Client: How does a binder hold a surface that mixes greasy side chains, charges and exposed backbone? That is the problem at this site on the SseB protein N-terminal domain-containing protein from an Alphaproteobacteria bacterium.

The target sequence is: MPDASQHRRVQAKLKELIERASTAAEINFETGNRVAPQGFAIREDGSRFVFEPIPAASNAGTASMIRAAFAQEKVVCYVLIVAASSKGKQFVLFTAEDEFGLMVGQREIIMQPTRHLGPLEIINSDFAEGLFVGLLPYQESSPAKRASPLPSSPPADKAATR

The starting nanobody is: QVQLVETGGGLVQAGGSLRLSCVASGGNRRILEEGWFRQAPGKERDFVAGINVDDGSTYYQDSVKGRFTISRDNAKNTVYLQMNSLKPEDTAVYYCKATAVNRYVPGIRILVWGRGTLVTVSS

A model of the two together, with the target as the first chain:
């Protein structure tokens, strides 16, 4: 485990990334654009890119292909935005990860009285089903050793992008 | 990394024409789709036209149909936007966008934007 100071820096970094992803998700949600699945990634040289996962025949296959692509792109940090459901409710989940830590955020999709996203909440990843984590290239100090569970919904149509 | 560079912007009279070009570079990436977006001052970035690289399918915002034509030269990795019958409301910074994959491991689509080129249509 990193020391307390490094742990705080990792938590602040990952939280900032989730907050950026949450803002992007809200803009897309309000304008009727596709919210998920997509994400932001940071390479070891500090360059950034927006990405969309390409689904495979299974969720395990999808995670494996993302992991391989992240290795080729030398990704060291990411946030992935997915749709999920739990106990009859619908959520946008944000999973952010680097070599030192993992953070999960969520926003409920609320349809009544108007369609909107609820507030961003940081949650304990142990209780969330359908998480897509462990996507970073293998390193001994990496939290990526934890297996990613399945995403619960199919990708949105990508016929046009904003 | 894929990089996109737009050229061809400038000042033109209403009713005139311009041709925008967007050259893509990046050796280990395959481009799947390309398009043009525009952003007028104080406005959000709007879709203009798109092309699927593999099958050549094209898509247009309704306000530009019949006036604008998107095309691609695959050998040059260049997408074009031919803009005819230009109107003052077409004034904007025009951005090229591409969706690309790594040639060897296509597990994600990478979204790339150019820096933009200014088009000003005077009345």
């Amino acid at each position: 485990m990193p020391d307390a100071s490094q742990h705080r820096r990792v938590q602040a970094k990952l939280k900032e990334l989730i907050e950026r992803a949450s803002t992007a998700a809200e803009i897309n949600f309000e304008t009727g654009n596709r919210v998920a699945p997509q994400g932001f990634a940071i390479r070891e040289d500090g360059s950034r890119f927006v990405f969309e996962p390409i689904p495979a025949a299974s969720n395990a296959g999808t995670a494996s292909m993302i992991r391989a692509a992240f290795a080729q792109e030398k990704v060291v940090c990411y946030v992935l935005i997915v749709a999920a459901s739990s106990k009859g409710k619908q959520f946008v989940l944000f999973t952010a990860e680097d070599e030192f830590g993992l953070m999960v955020g969520q926003r409920e999709i609320i349809m009544q009285p108007t369609r909107h996203l609820g507030p961003l909440e940081i949650i304990n990843s142990d209780f969330a089903e359908g998480l897509f984590v462990g996507l970073l290239p293998y390193q001994e100090s990496s939290p990526a050793k934890r297996a990613s569970p399945l995403p619960s919904s199919p990708p949105a149509d990508k016929a046009a992008t904003r | 990394q894929v990089q996109l560079v737009e050229t061809g912007g400038g000042l033109v009279q209403a009713g005139g024409s311009l041709r925008l070009s967007c050259v893509a570079s990046g050796g280990n990436r395959r481009i799947l789709e390309e398009g043009w977006f525009r952003q007028a001052p104080g406005k959000e970035r709007d879709f203009v036209a798109g092309i699927n690289v593999d099958d050549g399918s094209t898509y247009y915002q309704d306000s530009v149909k019949g006036r604008f034509t998107i095309s691609r030269d695959n050998a040059k990795n260049t997408v074009y936007l031919q803009m005819n019958s230009l109107k003052p409301e077409d004034t904007a910074v025009y951005y090229c966008k591409a969706t690309a994959v790594n040639r060897y491991v296509p597990g994600i689509r990478i979204l790339v934007w150019g820096r933009g080129t200014l088009v000003t249509v005077s009345s």

Consultant: It needs to cover the nonpolar parts while giving the polar groups partners. Every structure and binding effect here is a model's prediction, with no experiment behind it. Numbering runs sequentially along each chain, without an antibody scheme.

In the binder's CDR3 loop, G107, R109 and L111 pair backbone to backbone with target I54, E52 and V50, along a strand and the loop beyond it. Binder I108 and I110 lie between that strand and a helix. Outside CDR3, binder R29 reaches target E73, and framework Q1 hydrogen-bonds to target R43 and S47. Each variant is compared with the parent sequence, meaning the best design so far.

Client: What does L111→F do? Besides its backbone bond, the leucine rests against target V50, F51 and E52.

Consultant: The mutation is predicted to be neutral, so the parent sequence stays. Phenylalanine keeps the same bond and neighbours, and its ring apparently adds little.

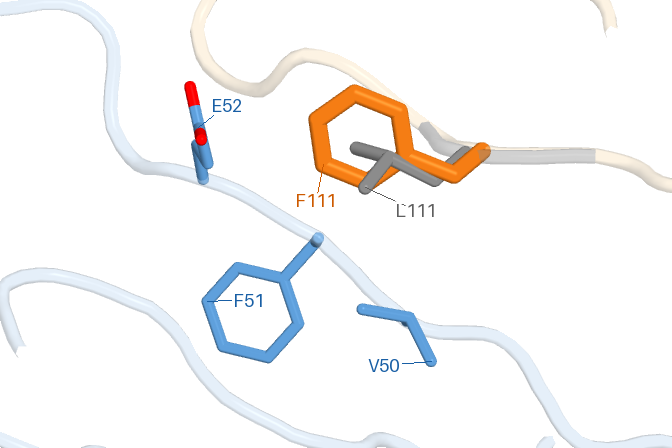
Binder L111→F beside target V50, F51 and E52, with the old side chain gray, the new one orange and target residues blue. In every panel, a dashed line is a polar contact in that particular model; only those that persist from model to model count as bonds in the text.

Client: And V101→F, in CDR3? The valine only grazes target I54.

Consultant: That is predicted to be deleterious, and valine stays. Phenylalanine finds no stable partner on the target, although binder P106 now settles against target M65. The bulky ring may disturb the loop's shape, but the contacts leave the cause unclear.

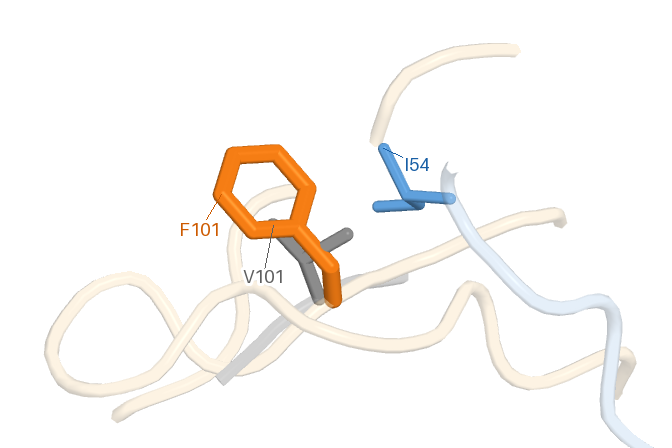
Binder V101→F, shown with target I54.

Client: Binder R109 bonds to the backbone of target E52 and leans on I54. What about R109→Y?

Consultant: A neutral result is predicted, and the mutation is not kept. Tyrosine preserves both interactions and adds packing against target E52. Elsewhere, binder F47 meets target T161, while binder Q1 loses its hydrogen bond to target R43. The backbone pairing seems not to need arginine.

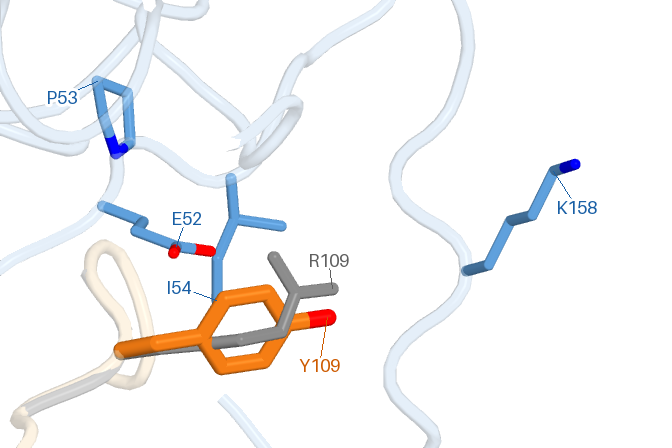
Binder R109→Y among target E52, P53, I54 and K158.

Client: How does P106→M fare? This CDR3 proline brushes target I54 and M65.

Consultant: It is predicted to make no real difference, so proline remains. Methionine touches the same residues just as lightly, suggesting that its extra reach finds nothing to fill.

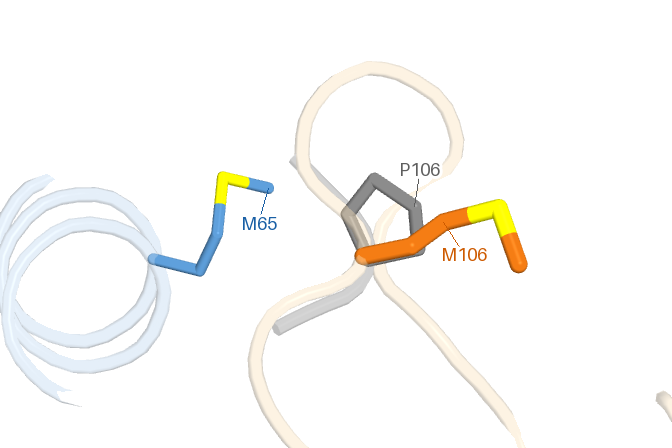
Binder P106→M near target M65.

Client: What about I108→R? The isoleucine sits among target F49 and F51 on the strand and I66, A69 and F70 on the helix.

Consultant: This variant is predicted to be strongly deleterious and is dropped. The binder can no longer be placed reliably on the target. The likely reason is that a long, charged side chain would have to shed water to enter a hydrophobic pocket that offers little in return.

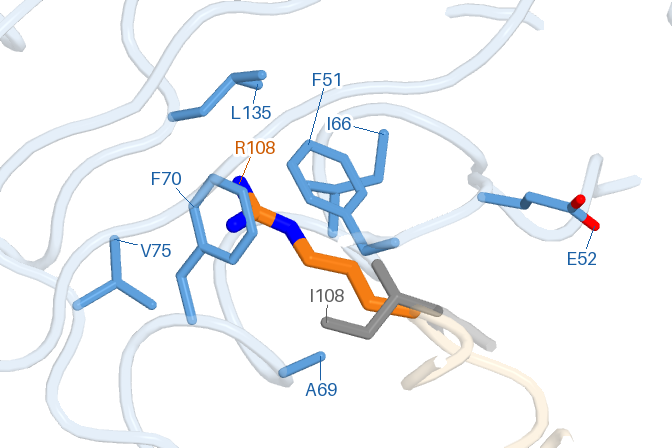
Binder I108→R laid onto the parent's pose, with target F51, I66, A69 and F70.

Client: Binder Y104, also in CDR3, has no lasting contact with the target. What happens with Y104→K?

Consultant: The change is predicted to be beneficial, and K104 enters the parent sequence. Lysine lightly touches Q72 on the target helix, and binder N102 gains a hydrogen bond to target E73. The benefit may be indirect, with a flexible polar residue letting the loop settle against the helix.

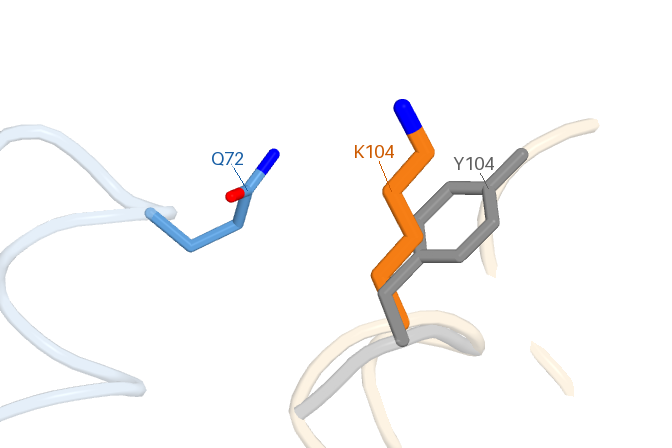
Binder Y104→K beside target Q72.

Client: What does L111→F do in this background? Here the leucine lies against target V50 and E52 and bonds to the backbone of V50.

Consultant: Again the prediction is neutral, and leucine stays. Phenylalanine retains those interactions and also reaches target F51, but that added contact appears to be worth little.

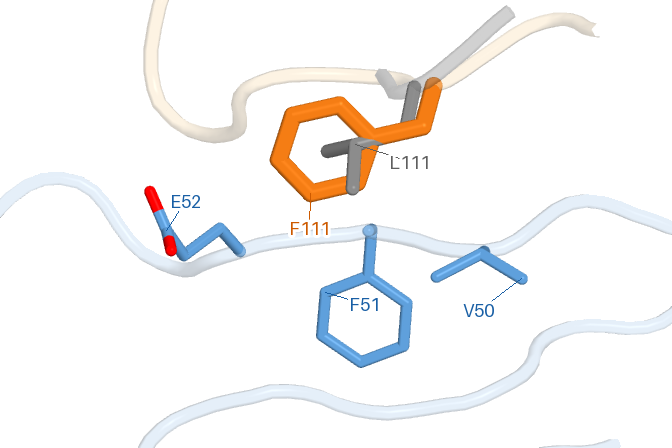
Binder L111→F with target V50, F51 and E52.

Client: Suppose R29→G, V101→A and I108→N come together. Binder R29, in CDR1, forms a salt bridge with target E73 near target R43. V101 skims target I54, and I108 fills the hydrophobic pocket.

Consultant: Together they are predicted to be strongly deleterious, and none is kept. No dependable bound arrangement emerges. A polar amide in the pocket is a plausible culprit, given the result with arginine there, but its effect cannot be separated from the other two mutations.

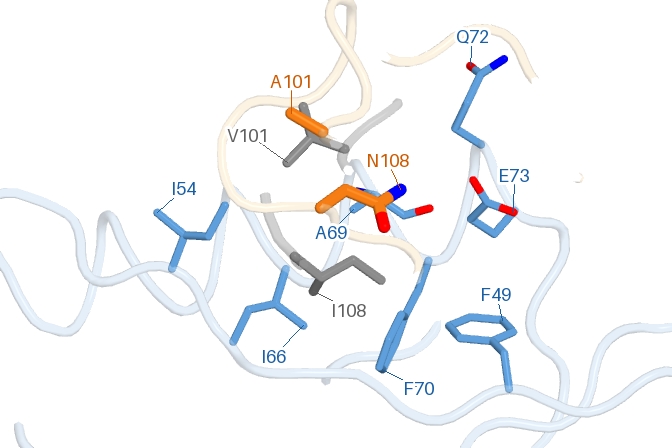
Binder I108→N and V101→A laid onto the parent's pose, with target F49, I54, I66, A69 and F70.

Client: And V101→E alone, replacing the valine at the edge of target I54?

Consultant: Glutamate is predicted to be deleterious, so the parent sequence is unchanged. It still grazes I54, but the bond from binder N102 to target E73 disappears. As with phenylalanine, departing from a compact aliphatic side chain may unsettle this part of the loop.

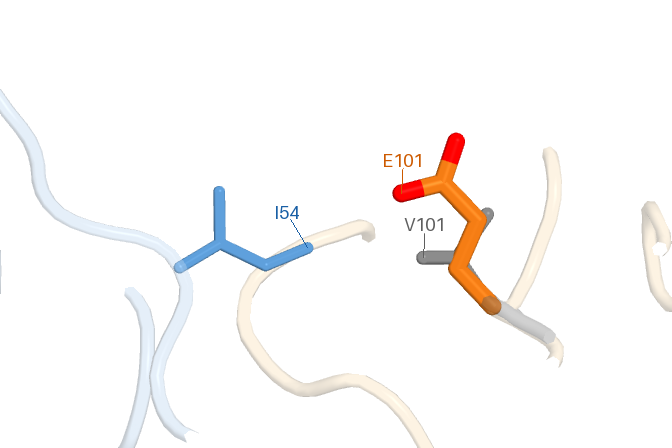
Binder V101→E near target I54.

Client: What about I108→A, where the isoleucine contacts target F49, F51, I66, A69 and F70?

Consultant: The predicted effect is strongly deleterious, and isoleucine stays. The model finds no convincing placement for the binder. Alanine is nonpolar but small, so the pocket probably needs enough hydrocarbon to fill it, beyond the mere absence of charge.

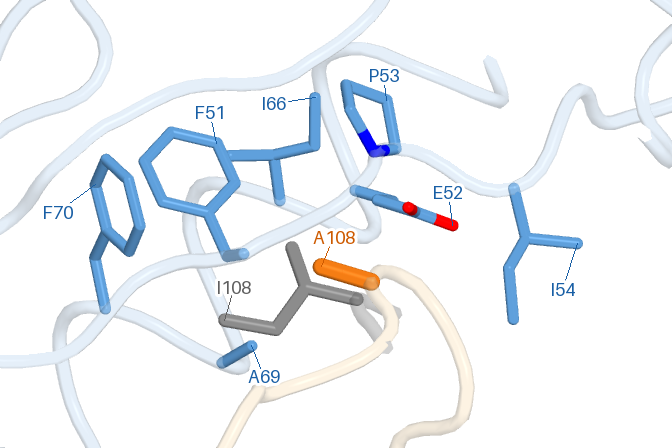
Binder I108→A among target F51, I54, I66, A69 and F70.

Client: Consider V101→I, V105→G and L111→G. Binder V101 brushes target I54, V105 rests on target A68, A69 and Q72, and L111 lies against target V50 and E52.

Consultant: The combination is predicted to be neutral and is not carried forward. I101 still brushes I54, while G105 only skims A69 and Q72. G111 loses the side-chain packing but keeps its backbone bond to V50. The side chains at 105 and 111 therefore look dispensable, although gains and losses could be cancelling.

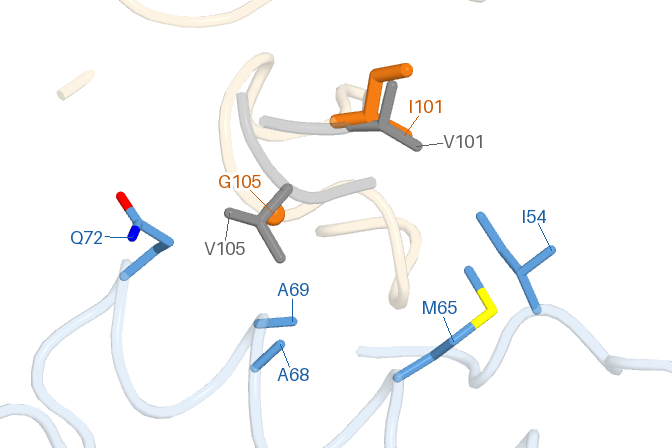
Binder V105→G and V101→I with target I54, M65, A68, A69 and Q72.

Client: What does R29→Y do? The arginine pairs with target E73 while sitting close to the positive charge of target R43.

Consultant: It is predicted to be beneficial, and Y29 joins K104 in the parent sequence. Tyrosine hydrogen-bonds to E73 and lies against it, although binder G107 loses its backbone bond to target I54. An uncharged donor plausibly satisfies E73 without repelling R43. A salt bridge has to be judged together with the charges around it.

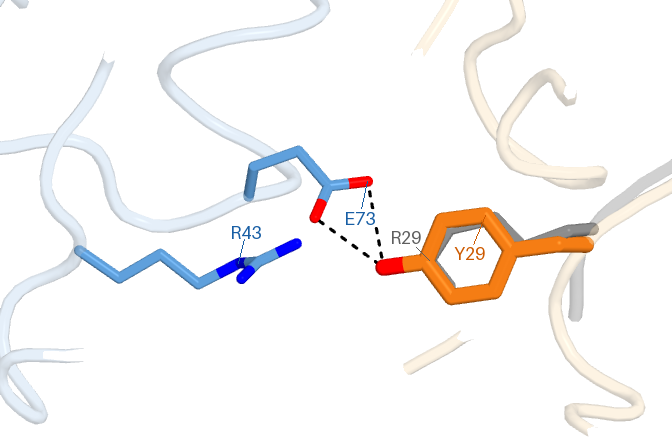
Binder R29→Y beside target R43 and E73.

Client: How about Y29→F, V105→I and R109→Q? Binder Y29 bonds to target E73, V105 covers target A68, A69 and Q72, and R109 pairs with target E52 and touches I54.

Consultant: This set is predicted to be strongly deleterious and is discarded. I105 and Q109 keep their predecessors' contacts, and binder G107 regains its bond to target I54. However, F29 has no persistent contact, and binder N102 also lets go of target E73. That points toward the missing tyrosine hydroxyl, though no variant isolates it.

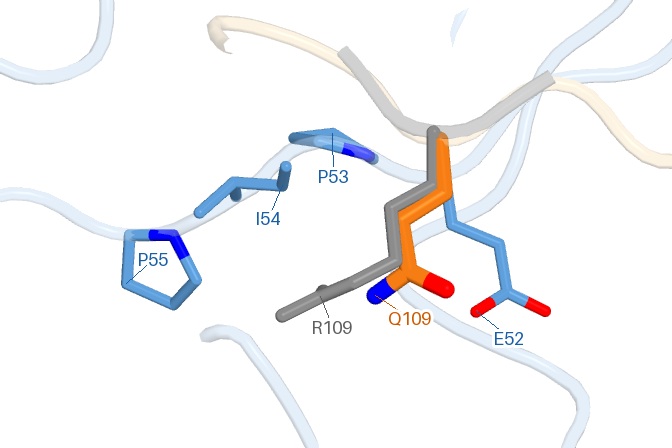
Binder R109→Q with target E52, P53, I54 and P55.

Client: And K104→H, G107→I and R109→V? In the parent sequence, K104 rests on target Q72, G107 lightly touches target I54, M65, I66 and A69, and R109 meets target E52 and I54.

Consultant: A strongly deleterious effect is predicted, so none is adopted. The binder's position becomes too uncertain to read contacts from. Isoleucine may crowd the space where glycine fits, or disfavor its backbone shape, but the other mutations could share the blame.

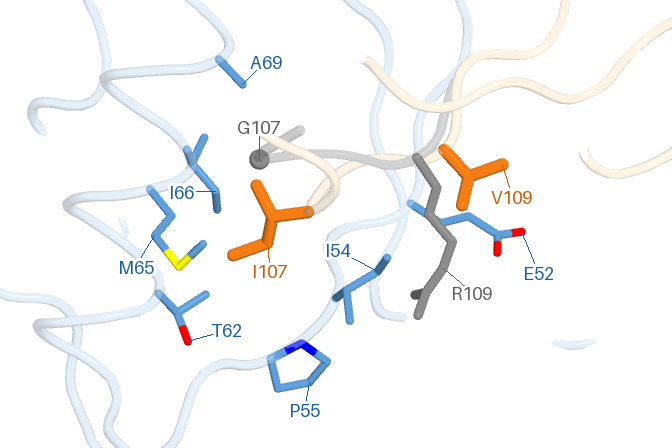
Binder R109→V and G107→I among target E52, I54, M65, I66 and A69.

Client: Binder I110 lies against target F49 and E73. What follows from I110→S?

Consultant: Serine is predicted to be strongly deleterious, and isoleucine is retained. S110 makes only glancing contact with target F49, V50 and F51. Binder N102 loses its bond to target E73, although binder G107 recovers its bond to target I54. A small polar side chain probably leaves the ring of F49 poorly covered.

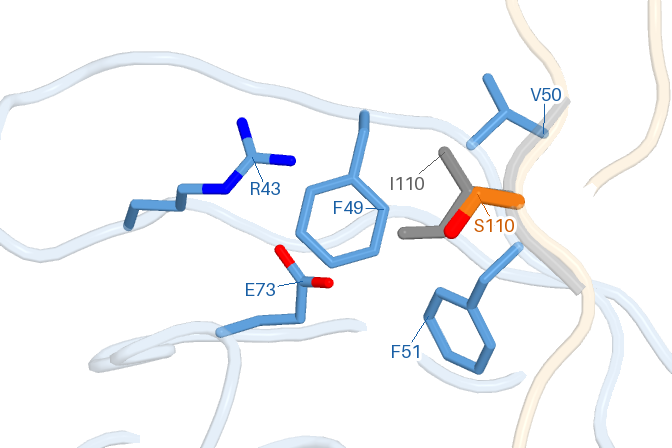
Binder I110→S with target R43, F49, V50, F51 and E73.

Client: What about V105→A, R109→K and L111→F? Binder V105 sits on target A68, A69 and Q72. R109 and L111 pair with the target strand, the first touching I54 and the second V50, F51 and E52.

Consultant: The trio is predicted to be beneficial, and all three enter the parent sequence. Each keeps the old contacts, and the backbone bond from binder G107 to target I54 returns. The loop may sit more comfortably, but that bond also returns in deleterious variants, so it is an incomplete explanation. No single mutation can take the credit, and L111→F alone is predicted to be neutral in earlier backgrounds.

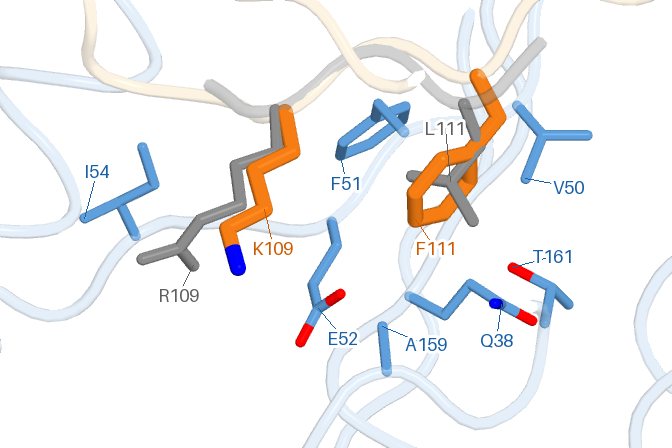
Binder L111→F and R109→K beside target V50, F51, E52 and I54.

Client: And N28→G? This CDR1 asparagine makes no consistent contact with the target.

Consultant: It is predicted to be neutral, and asparagine stays. Glycine does not engage the target either, as expected for a position outside the interface.

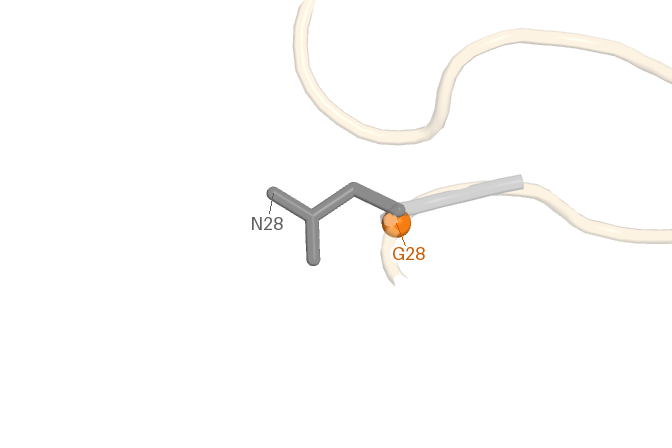
Binder N28→G, with no target residue close enough to be drawn.

Client: Which design comes out best overall?

Consultant: The one carrying R29→Y, Y104→K, V105→A, R109→K and L111→F. Together these are predicted to be strongly beneficial relative to the start, and the interface is modelled with confidence.

Its sequence is: QVQLVETGGGLVQAGGSLRLSCVASGGNYRILEEGWFRQAPGKERDFVAGINVDDGSTYYQDSVKGRFTISRDNAKNTVYLQMNSLKPEDTAVYYCKATAVNRKAPGIKIFVWGRGTLVTVSS

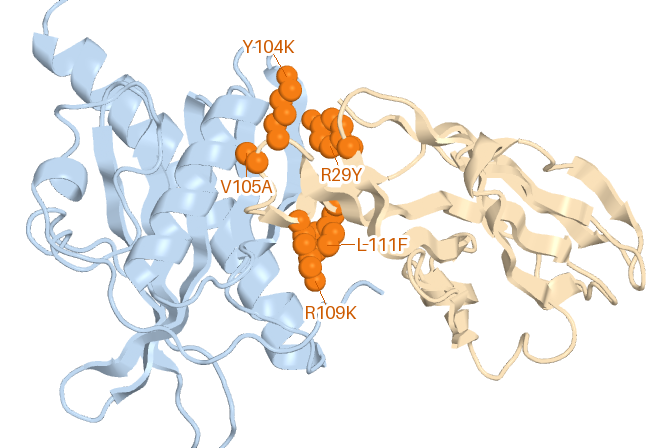
The whole final complex, with the target pale blue, the binder pale orange and side chains that differ from the start as orange spheres.

Client: So what does this target want from a binder?

Consultant: The predictions favor a CDR3 whose backbone pairs with target I54, E52 and V50 through positions 107, 109 and 111, with substantial hydrophobic side chains in between. Binder I108 fills the pocket between strand and helix, and I110 covers target F49. They also favor uncharged hydrogen-bond donors for target E73, supplied by binder Y29 and N102, and lysine over tyrosine at 104. Binder Q1 bonds to target R43, D45 and S47, though no mutation tests its importance.

Binder positions 105, 106, 109 and 111 appear more forgiving. The predictions argue against shrinking or charging 108, a small polar residue at 110, and an aromatic or acidic one at 101. More tentatively, they favor keeping glycine at 107, preserving the hydroxyl at 29, and holding positive charge away from target R43.